Shaping a minibinder for a DUF222 protein

The binder covered a stretch of beta sheet on a DUF222 domain-containing protein from Actinomycetota. Aromatic side chains lay across this surface, with acidic residues around them and a loop rich in proline and valine alongside. All structures and outcomes here were computed, not measured, with each mutation judged from its predicted interface.

Target sequence: MTLAADRELGTREFAMEDISTGVHASGFGQVGDGRSFSFHIERQQLVIEVYRPRLSGPVPVEDDVVAMATRKLTDIDLSDERSLSATVRDAVADAQRVSRATR

Starting binder, 83 residues: QKARAKISQREGMRIFIKVYSILRELGYKGDDPEIYQEFSNLFIKAYEEGDEEAEEALKAIIKSLGLDADKFIEKFRKFLRLQ

Structure prediction before any mutation:
Amino acid sequence: MTLAADRELGTREFAMEDISTGVHASGFGQVGDGRSFSFHIERQQLVIEVYRPRLSGPVPVEDDVVAMATRKLTDIDLSDERSLSATVRDAVADAQRVSRATR
Amino acid sequence: QKARAKISQREGMRIFIKVYSILRELGYKGDDPEIYQEFSNLFIKAYEEGDEEAEEALKAIIKSLGLDADKFIEKFRKFLRLQ
């Protein structure tokens, strides 16, 4: 279990801080630009949420989400940490910005 | 460096993800994100702030979902002791 948690890839690099494999795969980490992210399984999809740099409270809420991505589970080996980590890294890079006008 | 008077963002994220994991292990099949947020906030109140009403509310909600409240609390307390 060294790929995702091994080290930061320099200043402001993607970093997986926690990862759980399996049918309820989940985890969180840092995008590398001050934002954090999380992922979990929902309705047979991997759901990735990217959060603003400072959460409004101790846990993320809907207003903290600045970008999102989803991935179909048919293409992911959820039992393989390297495969899951690679999928999450790609999804974070592809995450689509959620419009938050003035809040 | 964040003060022990309130939990850090990292600790909050660990709690948030652990609530998700335990609820799924116990058989919760809903997809309402507010349930994970509510559980996490009640858990923080109950076990970080010592709020007895929050602990009872947490147990009641777990039971109302048809889940084993004692097993949930056991798994979470084990998680906290490993921190």

The binder's first helix lay along the sheet, with Met13 against the target's Phe28 and Tyr51, and Arg10 and Arg14 paired with its Glu17 and Asp18. The second helix met the target loop from Pro58 to Val61. Each mutant was built on the best design so far, the working design, and only improvements were carried forward.

For the glycine 12 to serine mutant, the predicted strength of binding shrank. Gly12, in the first helix, had only grazed the target's Pro58 and Val59. The mutant could not be placed reliably, so crowding of that loop is only a possible explanation.

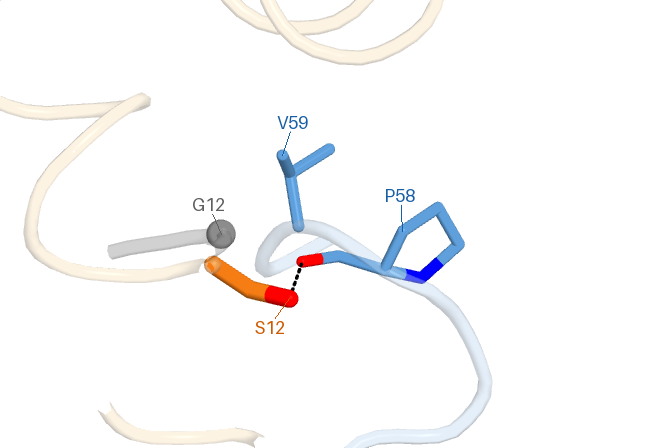
Glycine 12 to serine near target Pro58 and Val59, with the old residue gray, the new orange and the target's residues blue. Each close-up shows one of several predicted models, with close polar atoms joined by dashes; a bond that most other predictions lack is treated as absent in the text.

What proline 33 to arginine did, basically, was boost predicted binding. The proline, in the second helix, had no lasting contact, whereas the long, positive arginine formed a salt bridge with the target's Glu49. That probably outweighed the lost contact between binder Tyr20 and target Ile41, and Arg33 was kept.

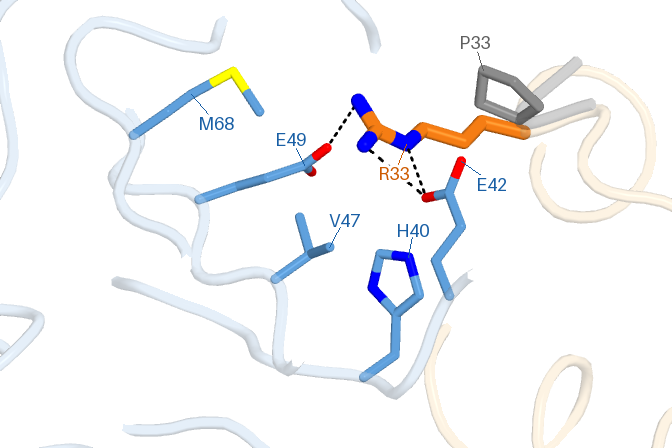
Proline 33 to arginine, with target His40, Glu42 and Glu49.

Following glutamine 9 to isoleucine, the binder was expected to bind far less tightly. Gln9, early in the first helix, had rested against the target's Leu55. A greasy replacement might seem a natural partner for leucine, but no dependable arrangement emerged to explain the loss.

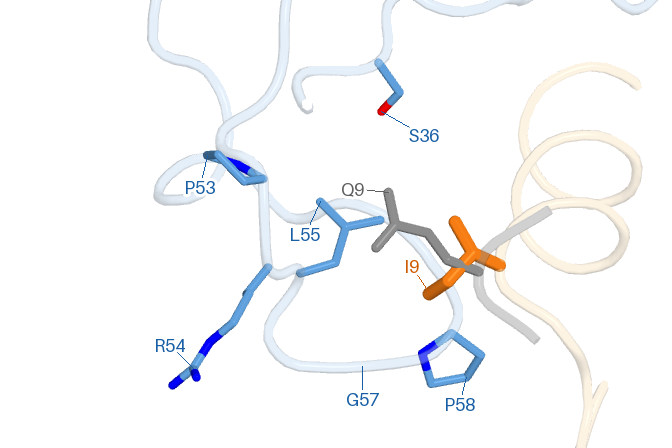
Glutamine 9 to isoleucine, with target Pro53, Leu55 and Pro58.

When aspartate 31 to tryptophan and arginine 33 to isoleucine were made together, the modelled binder bound worse. Trp31, in the loop after the first helix, leaned on the target's Glu42, while Ile33 scarcely reached its Glu49. Losing the salt bridges to target Arg43 and Glu49 was the likely cost.

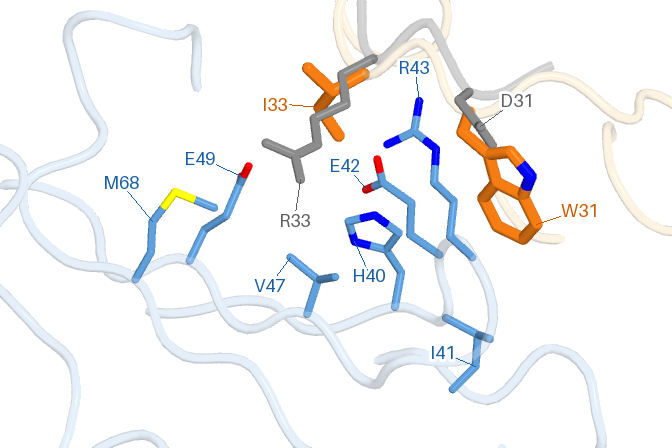
Aspartate 31 to tryptophan and arginine 33 to isoleucine, with target Glu42, Arg43 and Glu49.

The computed outcome of serine 40 to threonine was a greatly destabilized complex. Ser40, in the second helix, had sat against the target's Val59. There may be no room for an extra methyl group, though the mutant's placement was too uncertain to show this.

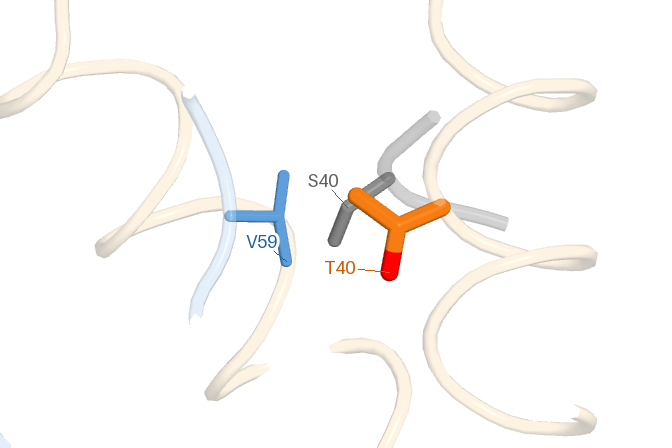
Serine 40 to threonine, beside target Val59.

For the arginine 24 to leucine mutant, predicted binding weakened. Leucine, near the end of the first helix, touched the target's His24 as arginine had. However, binder Tyr20 lost contact with target His24 and Ser26, suggesting that the helix sat less well.

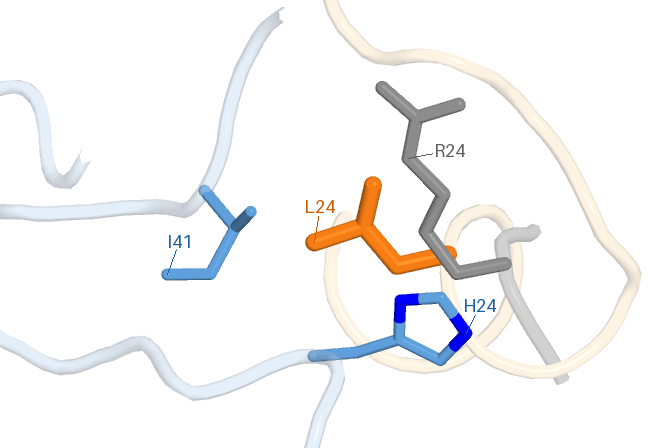
Arginine 24 to leucine, with target His24 and Ile41.

What glycine 12 to valine did was reduce predicted binding. Valine pressed against the target's Pro58, and the binder shifted. Its Arg24 gained a salt bridge to target Glu42, but its Gln9 left Leu55 and its Tyr20 left His24 and Ser26. As with serine, added bulk here seemed unwelcome.

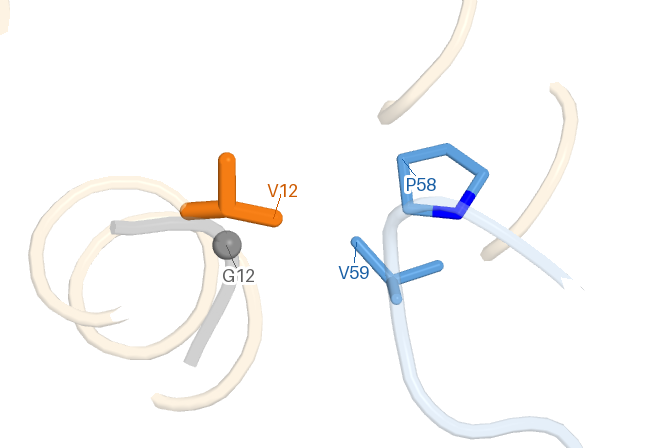
Glycine 12 to valine, with target Pro58 and Val59.

Following arginine 10 to lysine, phenylalanine 16 to valine and arginine 33 to tryptophan, the binder was predicted to hold less tightly. In the first helix, Lys10 preserved the salt bridge to target Glu17, while the smaller Val16 reached target Val59 but no longer Pro60. Trp33 traded the bridge to target Glu49 for contact with His40. Either loss could have mattered.

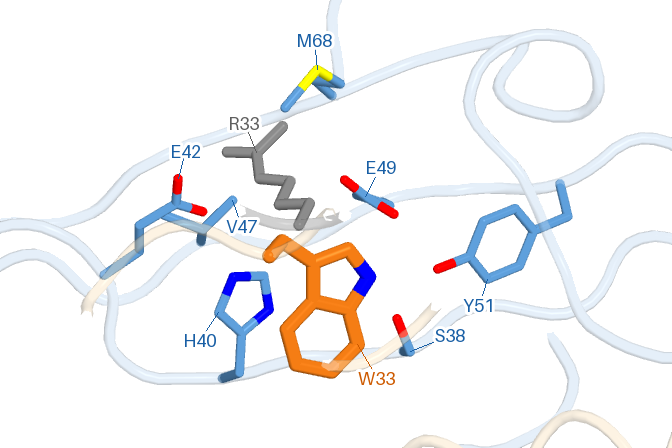
Arginine 33 to tryptophan, with target His40, Glu49 and Tyr51.

When arginine 24 to glycine was made, the modelled binder bound better. Side-chain packing against the target's His24 gave way to a backbone hydrogen bond. Binder Ile17 and Ser21 gained hydrogen bonds to target Ser26, and Ser21 also to the His24 backbone, although binder Tyr20 lost touch with both residues. Removing the side chain perhaps let the helix settle closer. Gly24 joined the working design.

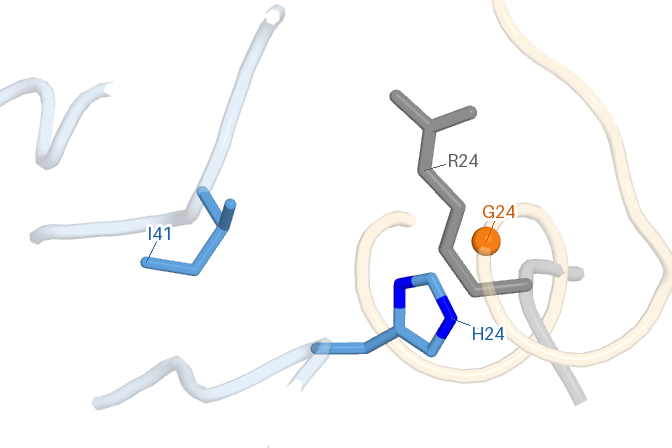
Arginine 24 to glycine, with target His24 and Ile41.

The predicted outcome of serine 8 to tyrosine, tyrosine 20 to alanine and aspartate 31 to valine was a much less stable complex. Ser8, just before the first helix, had brushed target Pro58, Tyr20 had lain against target His40, and Asp31 had paired with target Arg43. Losing the ring or the charge may have hurt, but the mutant gave no trustworthy structure.

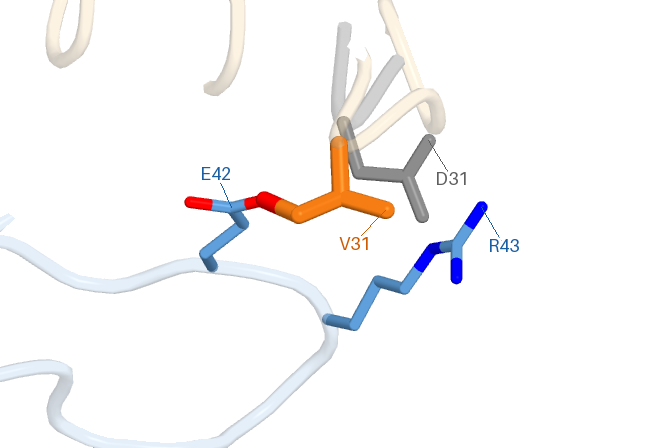
Aspartate 31 to valine, with target Glu42 and Arg43.

For the leucine 58 to alanine mutant, computed binding strength fell. Neither residue, in the third helix, consistently touched the target, yet binder Ser21 lost its hydrogen bond to target Ser26. The leucine may support the binder's own fold.

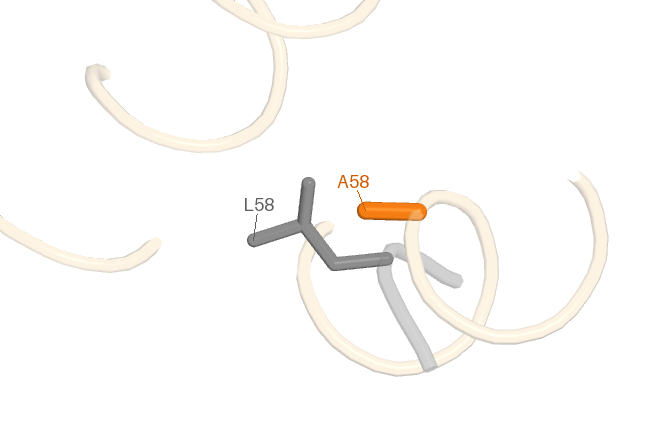
Leucine 58 to alanine, with no target residue near enough to draw.

What tyrosine 20 to tryptophan, aspartate 31 to glutamate and leucine 80 to alanine did together was boost predicted binding. Trp20 kept a ring against target His40. The longer Glu31 retained the salt bridge to target Arg43 and also nestled against it, though still near the like-charged Glu42. Position 80, in the fourth helix, stayed off the interface. These modest differences singled out no cause, and all three mutations were kept.

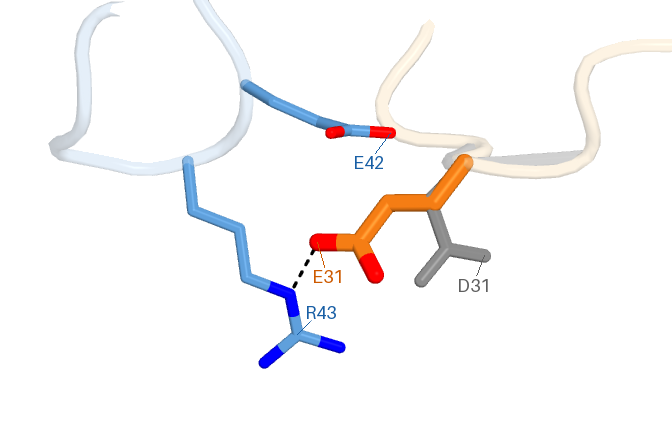
Aspartate 31 to glutamate, with target Glu42 and Arg43.

Following methionine 13 to glutamate, the binder was expected to bind less tightly. Glutamate hydrogen-bonded to the target's Ser36 but gave up its Phe28, and binder Ile44 came off target Pro58. A charge probably suited this largely nonpolar patch less well than methionine did.

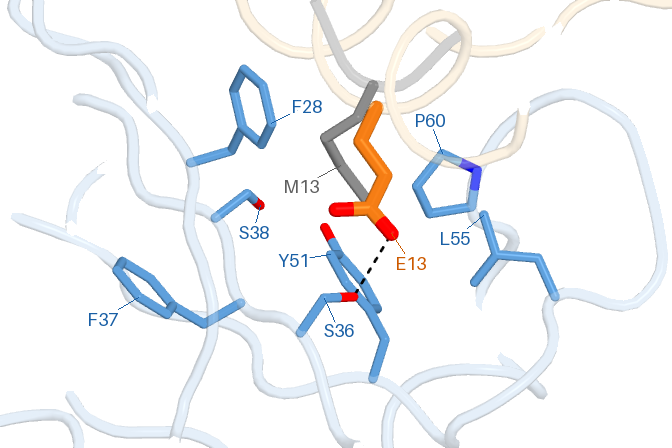
Methionine 13 to glutamate, with target Phe28, Ser36, Tyr51 and Pro60.

When arginine 14 to isoleucine, glycine 24 to glutamine and serine 40 to phenylalanine were combined, modelled binding was far worse. The mutations removed the charge that paired with target Asp18 and added bulk beside target His24 and Val59. Any of them could have contributed, and the binder's position was left unresolved.

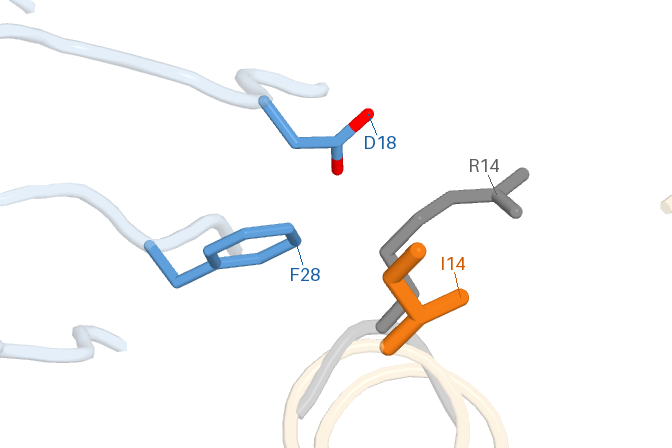
Arginine 14 to isoleucine, with target Asp18 and Phe28.

The computed outcome of glycine 12 to serine with glutamine 37 to arginine was a destabilized complex. Ser12 touched target Pro58, while Arg37, in the second helix, swapped a hydrogen bond to the target's Glu62 backbone for one to Pro60 and a salt bridge to Glu49. Binder Ile7, Gln9 and Met13 all lost packing. Ser12 had already hurt alone, so Arg37's share was unclear.

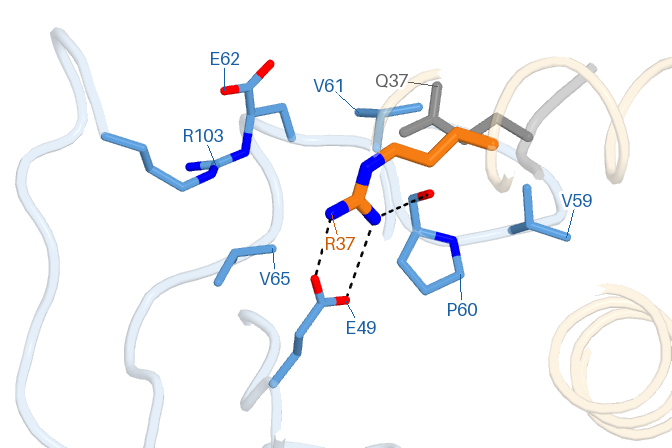
Glutamine 37 to arginine, with target Glu49, Pro60, Val61 and Glu62.

Due to isoleucine 17 to threonine and serine 21 to glutamine, the predicted interaction was reinforced. Midway along the first helix, Thr17 kept the backbone hydrogen bond to target Ser26 and still lay over Gly27 and Phe28. Gln21 bonded to target Ser20 instead of His24 and Ser26. Polar side chains may suit this serine-lined stretch, and both entered the working design.

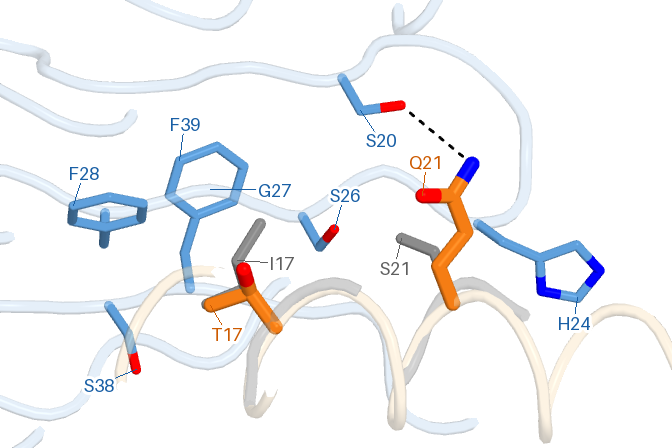
Isoleucine 17 to threonine and serine 21 to glutamine, with target Ser20, His24, Ser26 and Phe28.

For the mutant combining glutamine 37 to arginine, isoleucine 73 to leucine and glutamate 74 to arginine, predicted binding shrank sharply. Arg37 again paired with target Glu49, while binder Arg33 lost that bridge and its bond to the target's Pro60 backbone, turning to Glu42. The arginines may have competed, although the fourth-helix mutations, which made no steady target contact, could have acted indirectly.

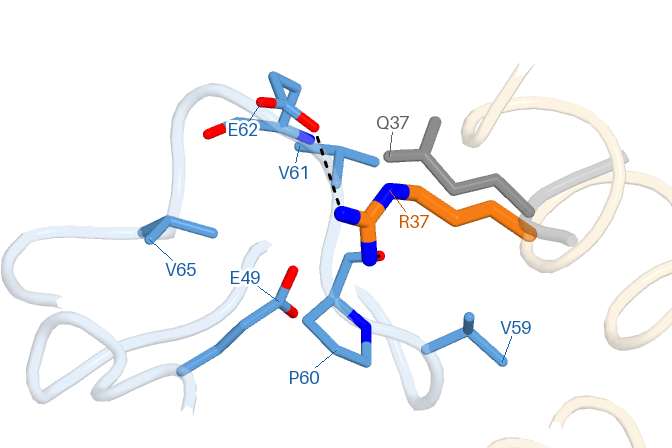
Glutamine 37 to arginine, with target Glu49, Pro60 and Val61.

The best design was the one that gained Thr17 and Gln21, on top of Trp20, Gly24, Glu31, Arg33 and Ala80. It was predicted to bind far better than the start, with a confidently modelled interface.

Final sequence: QKARAKISQREGMRIFTKVWQILGELGYKGEDREIYQEFSNLFIKAYEEGDEEAEEALKAIIKSLGLDADKFIEKFRKFARLQ

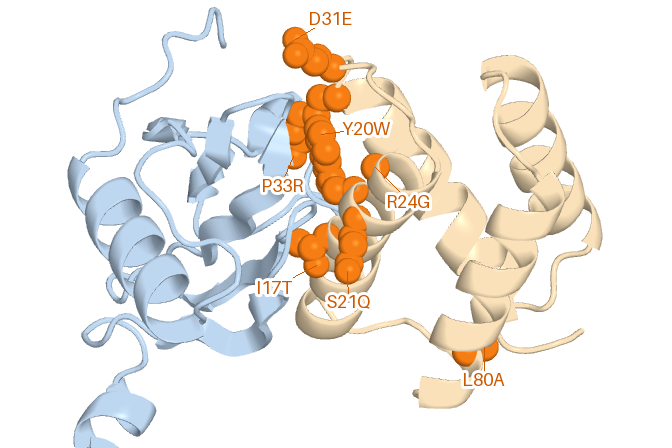
The final complex, with the target pale blue, the binder pale orange and side chains that differ from the start as orange spheres.

Against this target, the predictions favor a nonpolar center: binder Met13 against Phe28, Tyr51 and Pro60, and binder Ile7, Phe16 and Ile44 along the Pro58 to Pro60 loop. Around it they favor complementary charges, with binder Arg10, Glu31 and Arg33 meeting target Glu17, Arg43 and Glu49. The first helix fared best with an aromatic ring at 20 for target His40, polar residues at 17 and 21, and glycine at 24. Binder glutamines at 9 and 37 suited target Leu55 and Val61.

The predictions disfavor enlarging binder Gly12 or Ser40, putting isoleucine at 9, leucine at 24 or a negative charge at 13, and trimming binder Leu58. Less certainly, since these came only in combinations, they also argue against giving up the salt bridges at 31 and 33 or adding a rival arginine at 37.